Biochemist: Which surface does this minibinder cover on its target, a DUF3768 domain-containing protein from Hyphomicrobiales?

Target sequence: MHNCFSWYYWKLAIMTLDPSEIKKTASIRALNDVLRTQGIGGQVIVVGGLAQMEDDGFRQKVVTAVRKQKIVTGDKDDPYSEHDFGQVVVDGQKFLWKIDYYDLDYKYASEAPENAKITQRVLSIMFASDY

Starting binder, 89 residues: MSLRERVAEAIRRIARGEGEDDADLAEELRRLETTVIVFLSDDYVTIIVYFRNEDPEVEVFREPRSEYPSIDDFIAWLEDEGISTIVLR

Modelled complex:
């Protein structure tokens, strides 16, 4: 459904993207999605008021909602999306999750988040009000 | 069985040394923009087949390390075919 002029500009836009940065971002996105959905390749923690709740069933419901969340942004529209932050609503309450990238000692940010060998990945889940 | 499930099962067989190298499979993996993540522990090999799309879908196989006597050859094959590959430990 594209006219000739639209296809020409679309092809030029694709040619100006930085392929090495797109590859790095794709690796980061895969590692983040796998951590979030499978719990593999990092730590998953609950923080703040959510961690302190006595209702373990509700806490697990929130964690499950984060694990099952569909992320609707496509790479074609945003090839730099890392899938490192999001929101879910559970029982009318809003929660945030984020993935942070640390060095192996958890002291500083990772120098290369796409390189799992030098990166400690942490997914944190919290009430939106605690952010 | 879905296409993604069939592709992932074919990958699992090759990783176990039970399947044949398949140029059509490698082309399909590239077309699907697949990333294969291999998590190596002392006791287990976990193979995660990540299918890039708007919905982060994965296929996961976790089996004893003894079921994967040629895992390094499998990793090399993925890399030689230009398939995105990440090894975790």
């Amino acid at each position: 459904m594209h006219n000739c002029f639209s296809w020409y500009y679309w092809k030029l836009a694709i040619m100006t993207l930085d392929p090495s940065e797109i590859k790095k971002t794709a690796s980061i996105r895969a590692l983040n999605d796998v951590l979030r959905t499978q719990g593999i390749g990092g730590q998953v923690i609950v923080v703040g008021g959510l961690a302190q709740m006595e209702d373990d069933g509700f806490r697990q419901k929130v964690v499950t909602a984060v694990r099952k969340q569909k992320i609707v942004t496509g790479d074609k529209d945003d090839p730099y999306s890392e899938h490192d932050f999001g929101q879910v609503v559970v029982d009318g309450q809003k929660f945030l999750w984020k993935i942070d990238y640390y060095d192996l000692d958890y002291k500083y940010a990772s120098e290369a988040p796409e390189n799992a060998k030098i990166t400690q990945r942490v997914l944190s889940i919290m009430f939106a009000s605690d952010y | 069985m879905s296409l993604r499930e069939r592709v992932a099962e074919a990958i699992r067989r090759i990783a176990r040394g039970e399947g044949e190298d398949d140029a059509d499979l490698a082309e399909e993996l590239r077309r699907l923009e697949t990333t294969v993540i291999v998590f190596l522990s002392d006791d287990y090999v976990t193979i995660i087949v990540y299918f890039r799309n708007e919905d982060p879908e994965v296929e996961v196989f976790r089996e004893p390390r003894s079921e994967y006597p040629s895992i390094d050859d499998f990793i090399a094959w993925l890399e030689d075919e230009g398939i995105s590959t990440i090894v975790l430990r």

Structural biologist: Its four strands lie across a target helix running roughly from S27 to Q38 and reach I40 just beyond. The target offers nonpolar A30, L31 and V34 there, beside charged R29 and D33. All structures and binding changes here are computed, not measured, and reflect how a predictive model rates each variant's interface.

Biochemist: What does E54Q do, in the binder's loop between strands 2 and 3?

Structural biologist: Computed binding is essentially unchanged, so the start remains the parent sequence, the one we build on. Glutamate only grazes target I71, V72 and T73, and glutamine grazes I71. The charge seems to matter little in this pose.

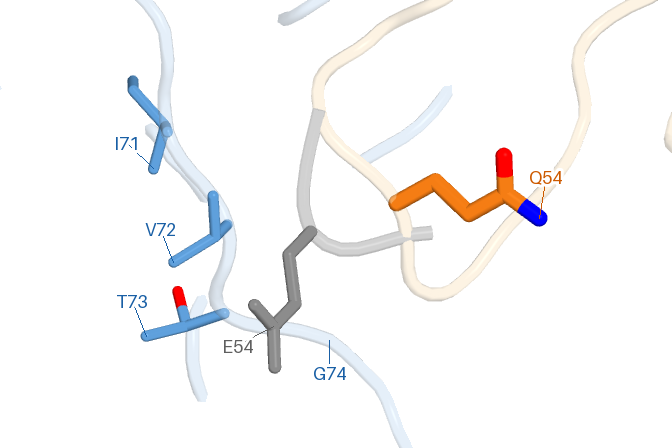
E54Q near target I71, V72 and T73, with the old side chain gray, the new one orange and target residues blue. Throughout, dashed lines are the polar contacts of just the one model drawn; the text goes by what most predictions agree on, which may be fewer bonds.

Biochemist: And E54P with I86D, on strand 4?

Structural biologist: That candidate is predicted to bind far worse, with no reliable placement on the target. Binder I86 normally rests against target S27 and L31. A charge beside that leucine could be costly, but proline could also distort the loop.

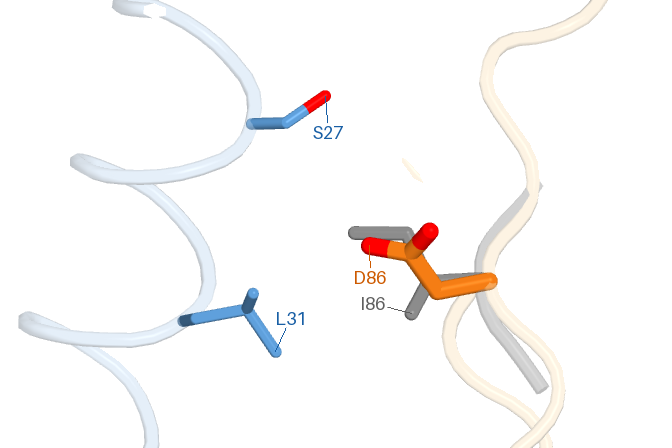
I86D overlaid on the parent's pose, beside target S27 and L31.

Biochemist: What about I86H alone?

Structural biologist: Predicted binding holds about level, and the mutation is not kept. Histidine loses target S27 but still meets L31, which binder I37 now also contacts. Isoleucine is apparently not essential here.

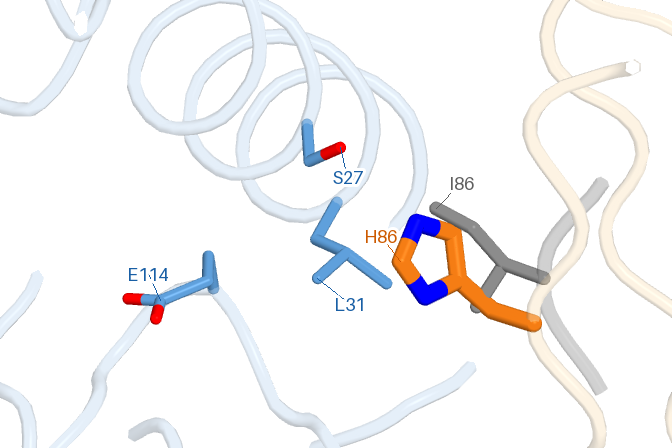
I86H with target S27, L31 and E114.

Biochemist: How about Y50I on strand 2, with R52N and E54N in the loop?

Structural biologist: Computed binding goes down sharply, and no dependable pose emerges. Binder Y50 lies against target A30 and hydrogen-bonds to D33, which isoleucine's side chain cannot do. That is a plausible cause, though the three mutations cannot be separated.

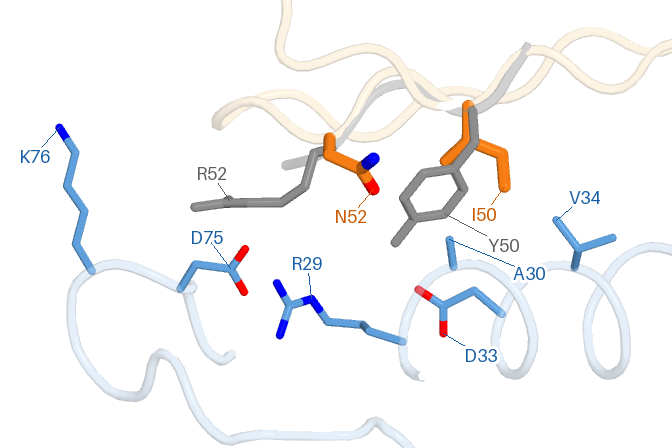
Y50I and R52N overlaid on the parent's pose, near target R29, A30 and D33.

Biochemist: Suppose we combine Y50S, P56K in the loop and L88M on strand 4.

Structural biologist: This is expected to be a much weaker binder, and its position is uncertain. In the parent sequence, Y50 and P56 both touch target D33, while L88 meets target L31. Serine probably lacks tyrosine's reach, but any of the three could contribute.

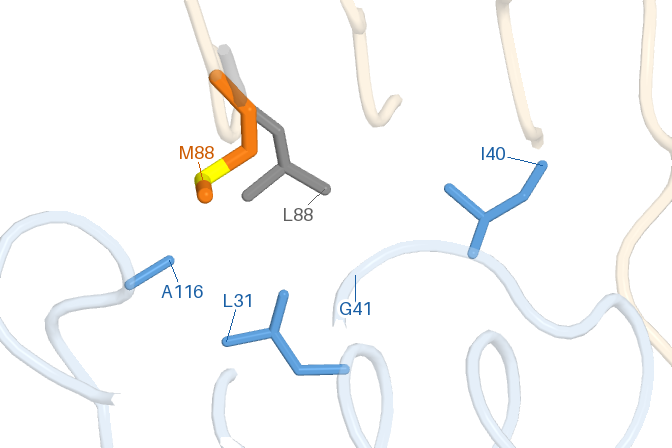
L88M overlaid on the parent's pose, near target L31, I40 and A116.

Biochemist: What happens with R52D?

Structural biologist: It is predicted to strengthen binding greatly, and this candidate becomes the parent sequence. The binder's arginine sits close to target R29, positive against positive, whereas aspartate forms a salt bridge with it. Turning repulsion into attraction is the likely explanation. Elsewhere, binder L88 gains target A116, and binder I37 eases off target V34.

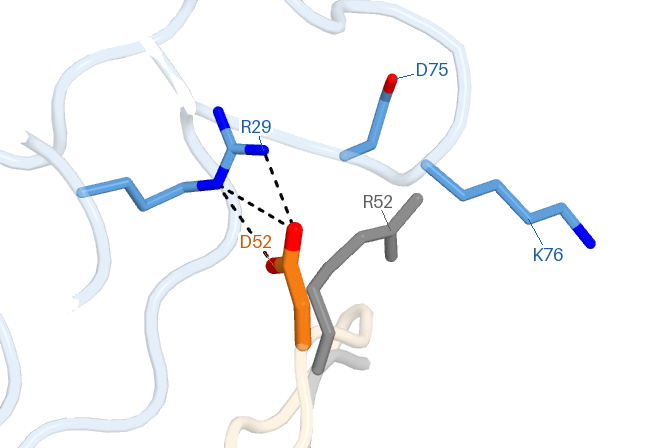
R52D with target R29, D75 and K76.

Biochemist: On that background, what about Y50S with V87Q on strand 4?

Structural biologist: The pair is predicted to weaken binding greatly. Serine loses the hydrogen bond to target D33 and only brushes A30. Binder V87 hardly reaches target K117, and glutamine has no consistent partner, so I suspect position 50. Binder E33 also comes near the like-charged target D75.

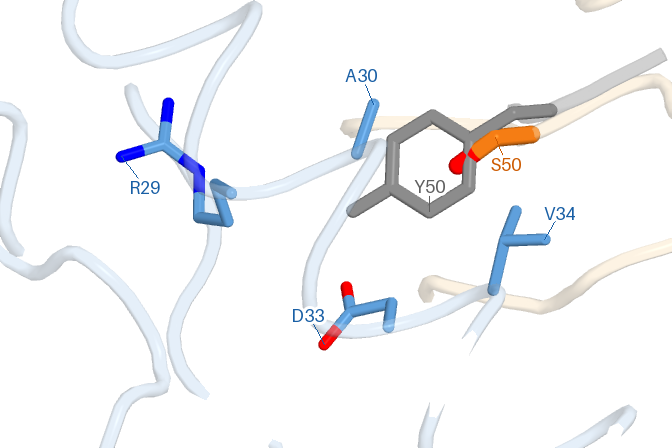
Y50S with target R29, A30, D33 and V34.

Biochemist: And two loop mutations, E54K and S84H?

Structural biologist: Computed binding goes up, and both enter the parent sequence. Serine 84 just skims target S27, while the larger histidine settles against A26 and S27 and hydrogen-bonds to the latter. Binder I86 picks up that serine too. Lysine 54 only grazes target I71 and V72, so the visible gains cluster around histidine, although neither mutation is tested alone.

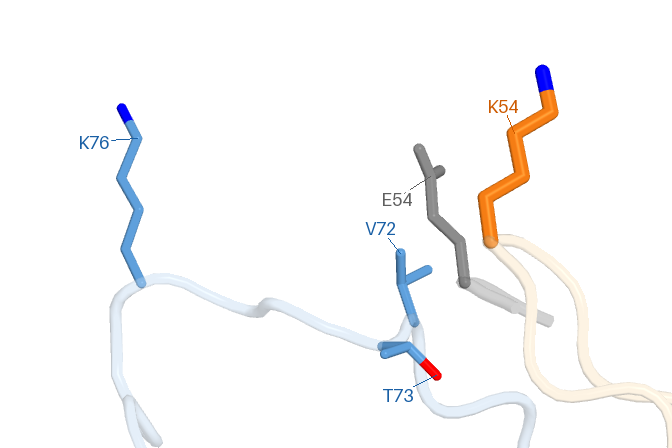
E54K near target V72, T73 and K76.

Biochemist: How does Y50L fare with V58I, on strand 3?

Structural biologist: It is predicted to bind worse. Leucine contacts target A30 and V34 but gives up the D33 hydrogen bond. At binder position 58, isoleucine keeps target Q38 and loses V34. Nonpolar packing may be an incomplete substitute for tyrosine's polar contact.

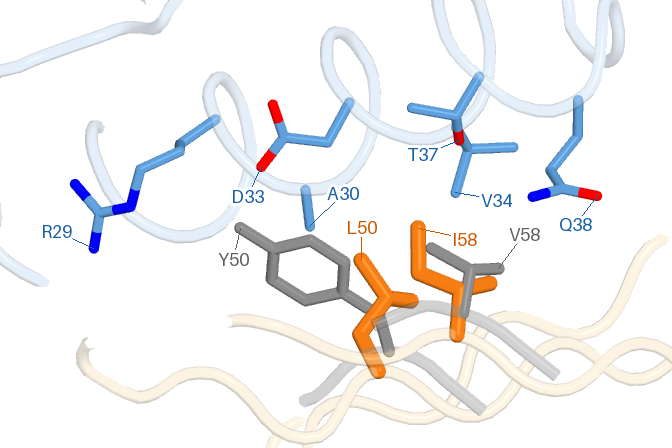
Y50L and V58I with target A30, D33, V34 and Q38.

Biochemist: What of D52L, R62Y on strand 3, and L88I?

Structural biologist: Computed binding goes down steeply, leaving no trustworthy pose. Leucine cannot keep the salt bridge to target R29, which looks the likeliest loss. Binder R62 has no stable target contact to lose, but L88 rests on target A116 and K117, so its replacement could matter too.

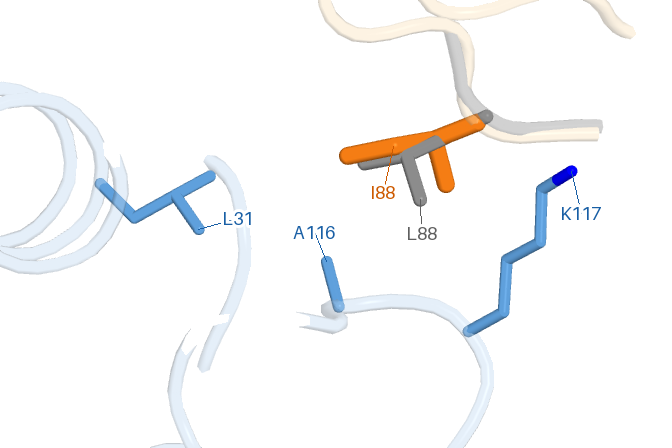
L88I overlaid on the parent's pose, with target L31, A116 and K117.

Biochemist: And I37N on strand 1, together with D52E and D55I?

Structural biologist: That candidate is expected to be a far weaker binder and cannot be placed with confidence. Asparagine puts a polar group where isoleucine lightly touches target A30, L31 and V34. Glutamate keeps the charge facing target R29 but lengthens the side chain, and D55I replaces a residue lying against target K70. Their separate effects are unknown.

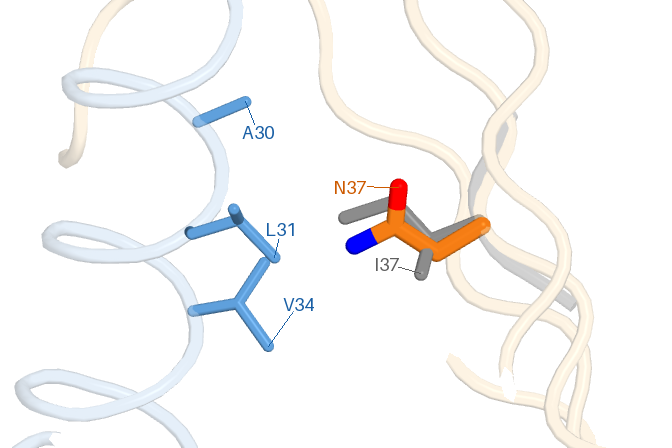
I37N overlaid on the parent's pose, beside target A30, L31 and V34.

Biochemist: What does I48G do, on strand 2?

Structural biologist: It is predicted to weaken binding. Isoleucine covers target V34 and I40, and glycine holds neither. Binder I37 and F39 gain contacts on the helix, apparently too little to compensate. Glycine may also make the strand less stable.

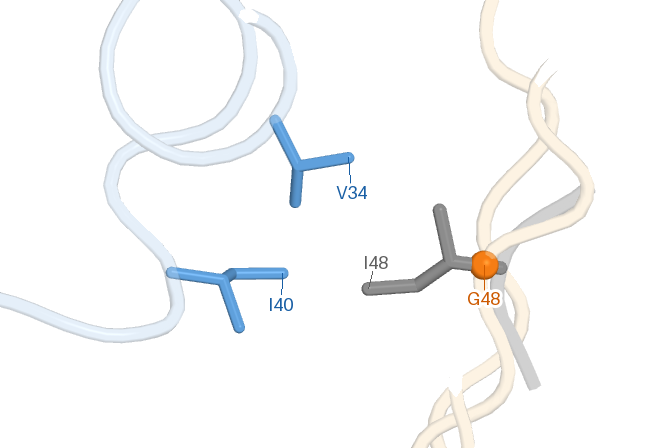
I48G with target V34 and I40.

Biochemist: How about Y50F?

Structural biologist: It is predicted to bind far worse, with no convincing pose. Phenylalanine keeps the ring that lies on target A30 and removes only the hydroxyl, which points to the hydrogen bond with target D33. Every replacement at position 50 so far fits that reading, though the contacts do not explain why the leucine candidate suffers less.

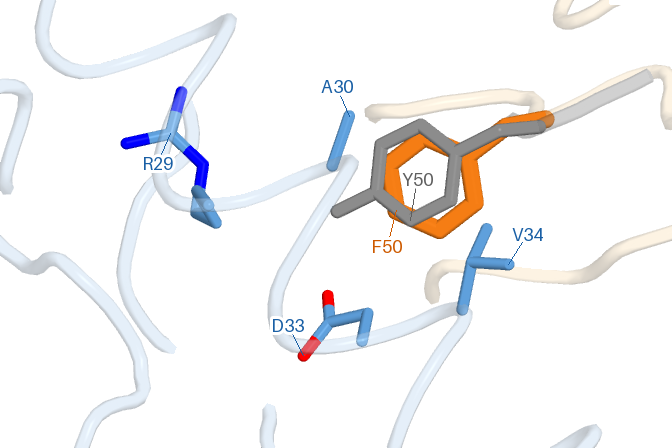
Y50F with target R29, A30, D33 and V34.

Biochemist: What if I37V and F39A, both on strand 1, come with D55S?

Structural biologist: Computed binding goes down. Binder F39 covers target I40 and G41, whereas alanine scarcely reaches I40. Serine 55 only brushes target K70 and I71, valine 37 stays marginal, and binder L88 loses target A116 and K117. All three side chains shrink, so thinner packing is a reasonable inference.

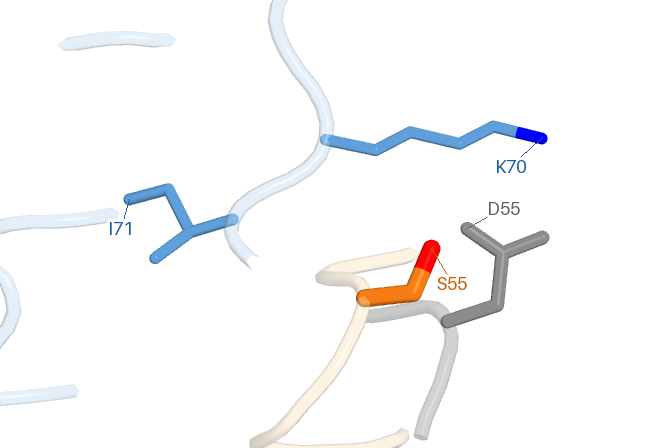
D55S beside target K70 and I71.

Biochemist: And I48S?

Structural biologist: This is expected to be a weaker binder than the parent sequence. Serine still meets target V34 but loses I40, and binder H84 slips off target A26. Together with the glycine result, that suggests position 48 needs enough nonpolar bulk to span V34 and I40.

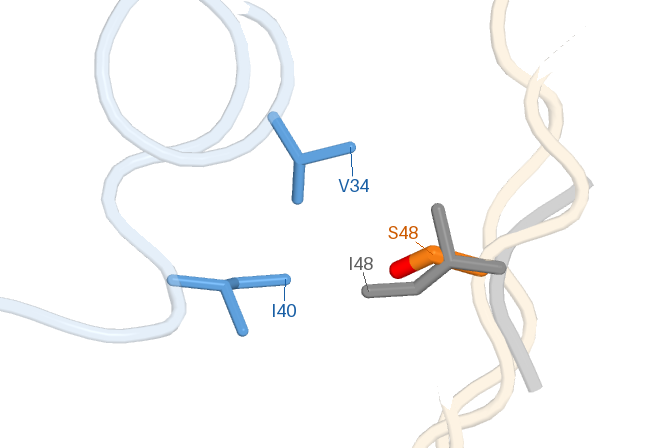
I48S with target V34 and I40.

Biochemist: What about I48M, K54E and D55E?

Structural biologist: They are predicted to strengthen binding, and all three join the parent sequence. Methionine keeps target V34 and I40 and adds Q38. Where lysine barely makes contact, E54 lies against target H2, W7 and V72, with a backbone-to-backbone hydrogen bond to T73. Residue 55 moves from target K70 to V72, and binder E33 gains a salt bridge to target K11, although binder V58 and L88 lose contacts. Since E54 hardly engages in the starting design, its new role probably depends on the surrounding mutations.

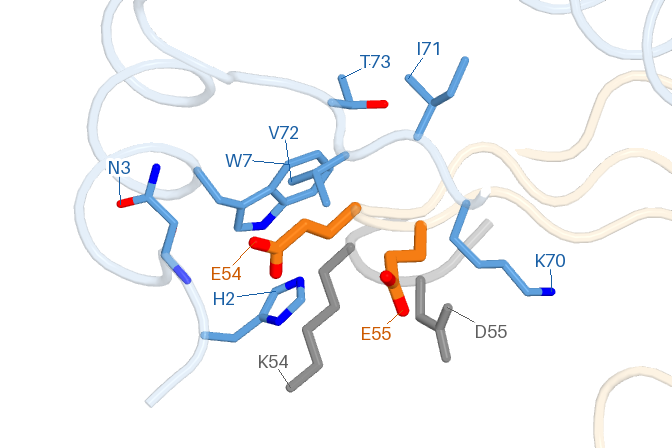
K54E and D55E near target H2, W7, K70, V72 and T73, with the old binder overlaid on the new pose.

Biochemist: From there, what do E55D and I86L do?

Structural biologist: Computed binding goes down a long way, conservative as both look. Leucine 86 keeps target S27 and L31. Aspartate 55 leaves target V72 for a salt bridge with K70, while the bridge from binder E33 to target K11 disappears and binder Y50 loses target R29. The shorter side chain may favor a different loop arrangement, but leucine's shape could also contribute.

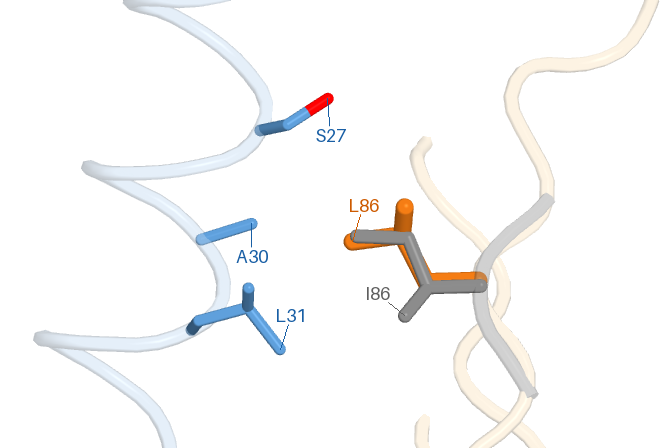
I86L with target S27, A30 and L31.

Biochemist: And F39H with D52I?

Structural biologist: That candidate is predicted to bind much worse. Histidine 39 still meets target I40, but isoleucine 52 loses the salt bridge and merely grazes target R29 and D75. The links from binder E33 to target K11 and binder N53 to target T73 also go, despite a new bridge from binder E55 to target K70. Losing the charge at 52 is the likelier cause, though it is not isolated here.

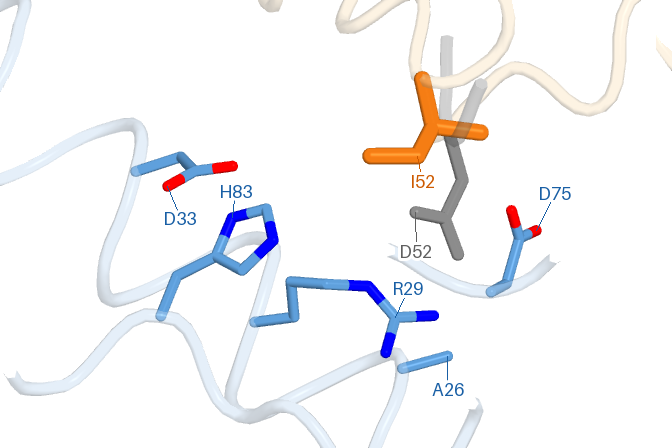
D52I near target R29, D33 and D75.

Biochemist: Which candidate ranks highest overall?

Structural biologist: The one carrying I48M, R52D, D55E and S84H, with position 54 back at glutamate. It is predicted to bind far better than the start, with a confidently modelled interface.

Its sequence: MSLRERVAEAIRRIARGEGEDDADLAEELRRLETTVIVFLSDDYVTIMVYFDNEEPEVEVFREPRSEYPSIDDFIAWLEDEGIHTIVLR

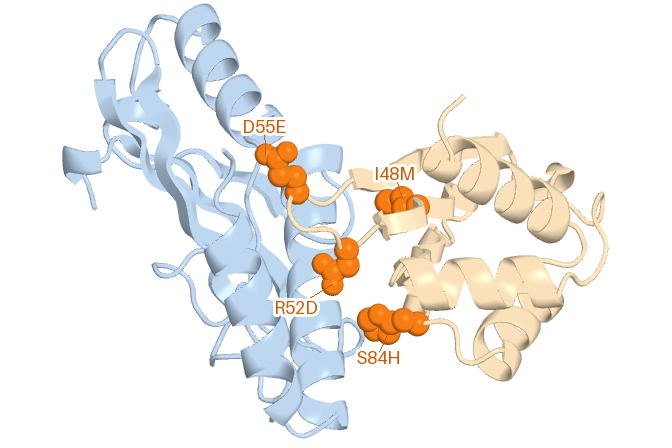
The whole final complex, with the target pale blue, the binder pale orange and side chains that differ from the start as orange spheres.

Biochemist: So what does this target want from a binder?

Structural biologist: The predictions favor two polar anchors on its helix: aspartate at binder position 52 facing target R29, and tyrosine at 50 hydrogen-bonding to target D33. Beside them, they favor a large nonpolar residue at 48, methionine or isoleucine, across target V34 and I40. Single mutations support the importance of all three positions.

Evidence from combined mutations also favors the binder's F39 against target I40, H84 against target S27, and E54 and E55 along the target loop around V72. Position 86 accepts isoleucine or histidine beside target L31.

The predictions argue against a positive charge at 52, losing the hydroxyl at 50 and small residues at 48, and more tentatively against a nonpolar residue at 52 or aspartate at 86. A new salt bridge is not enough in itself: both candidates that form one with target K70 lose other contacts and are predicted to bind much worse.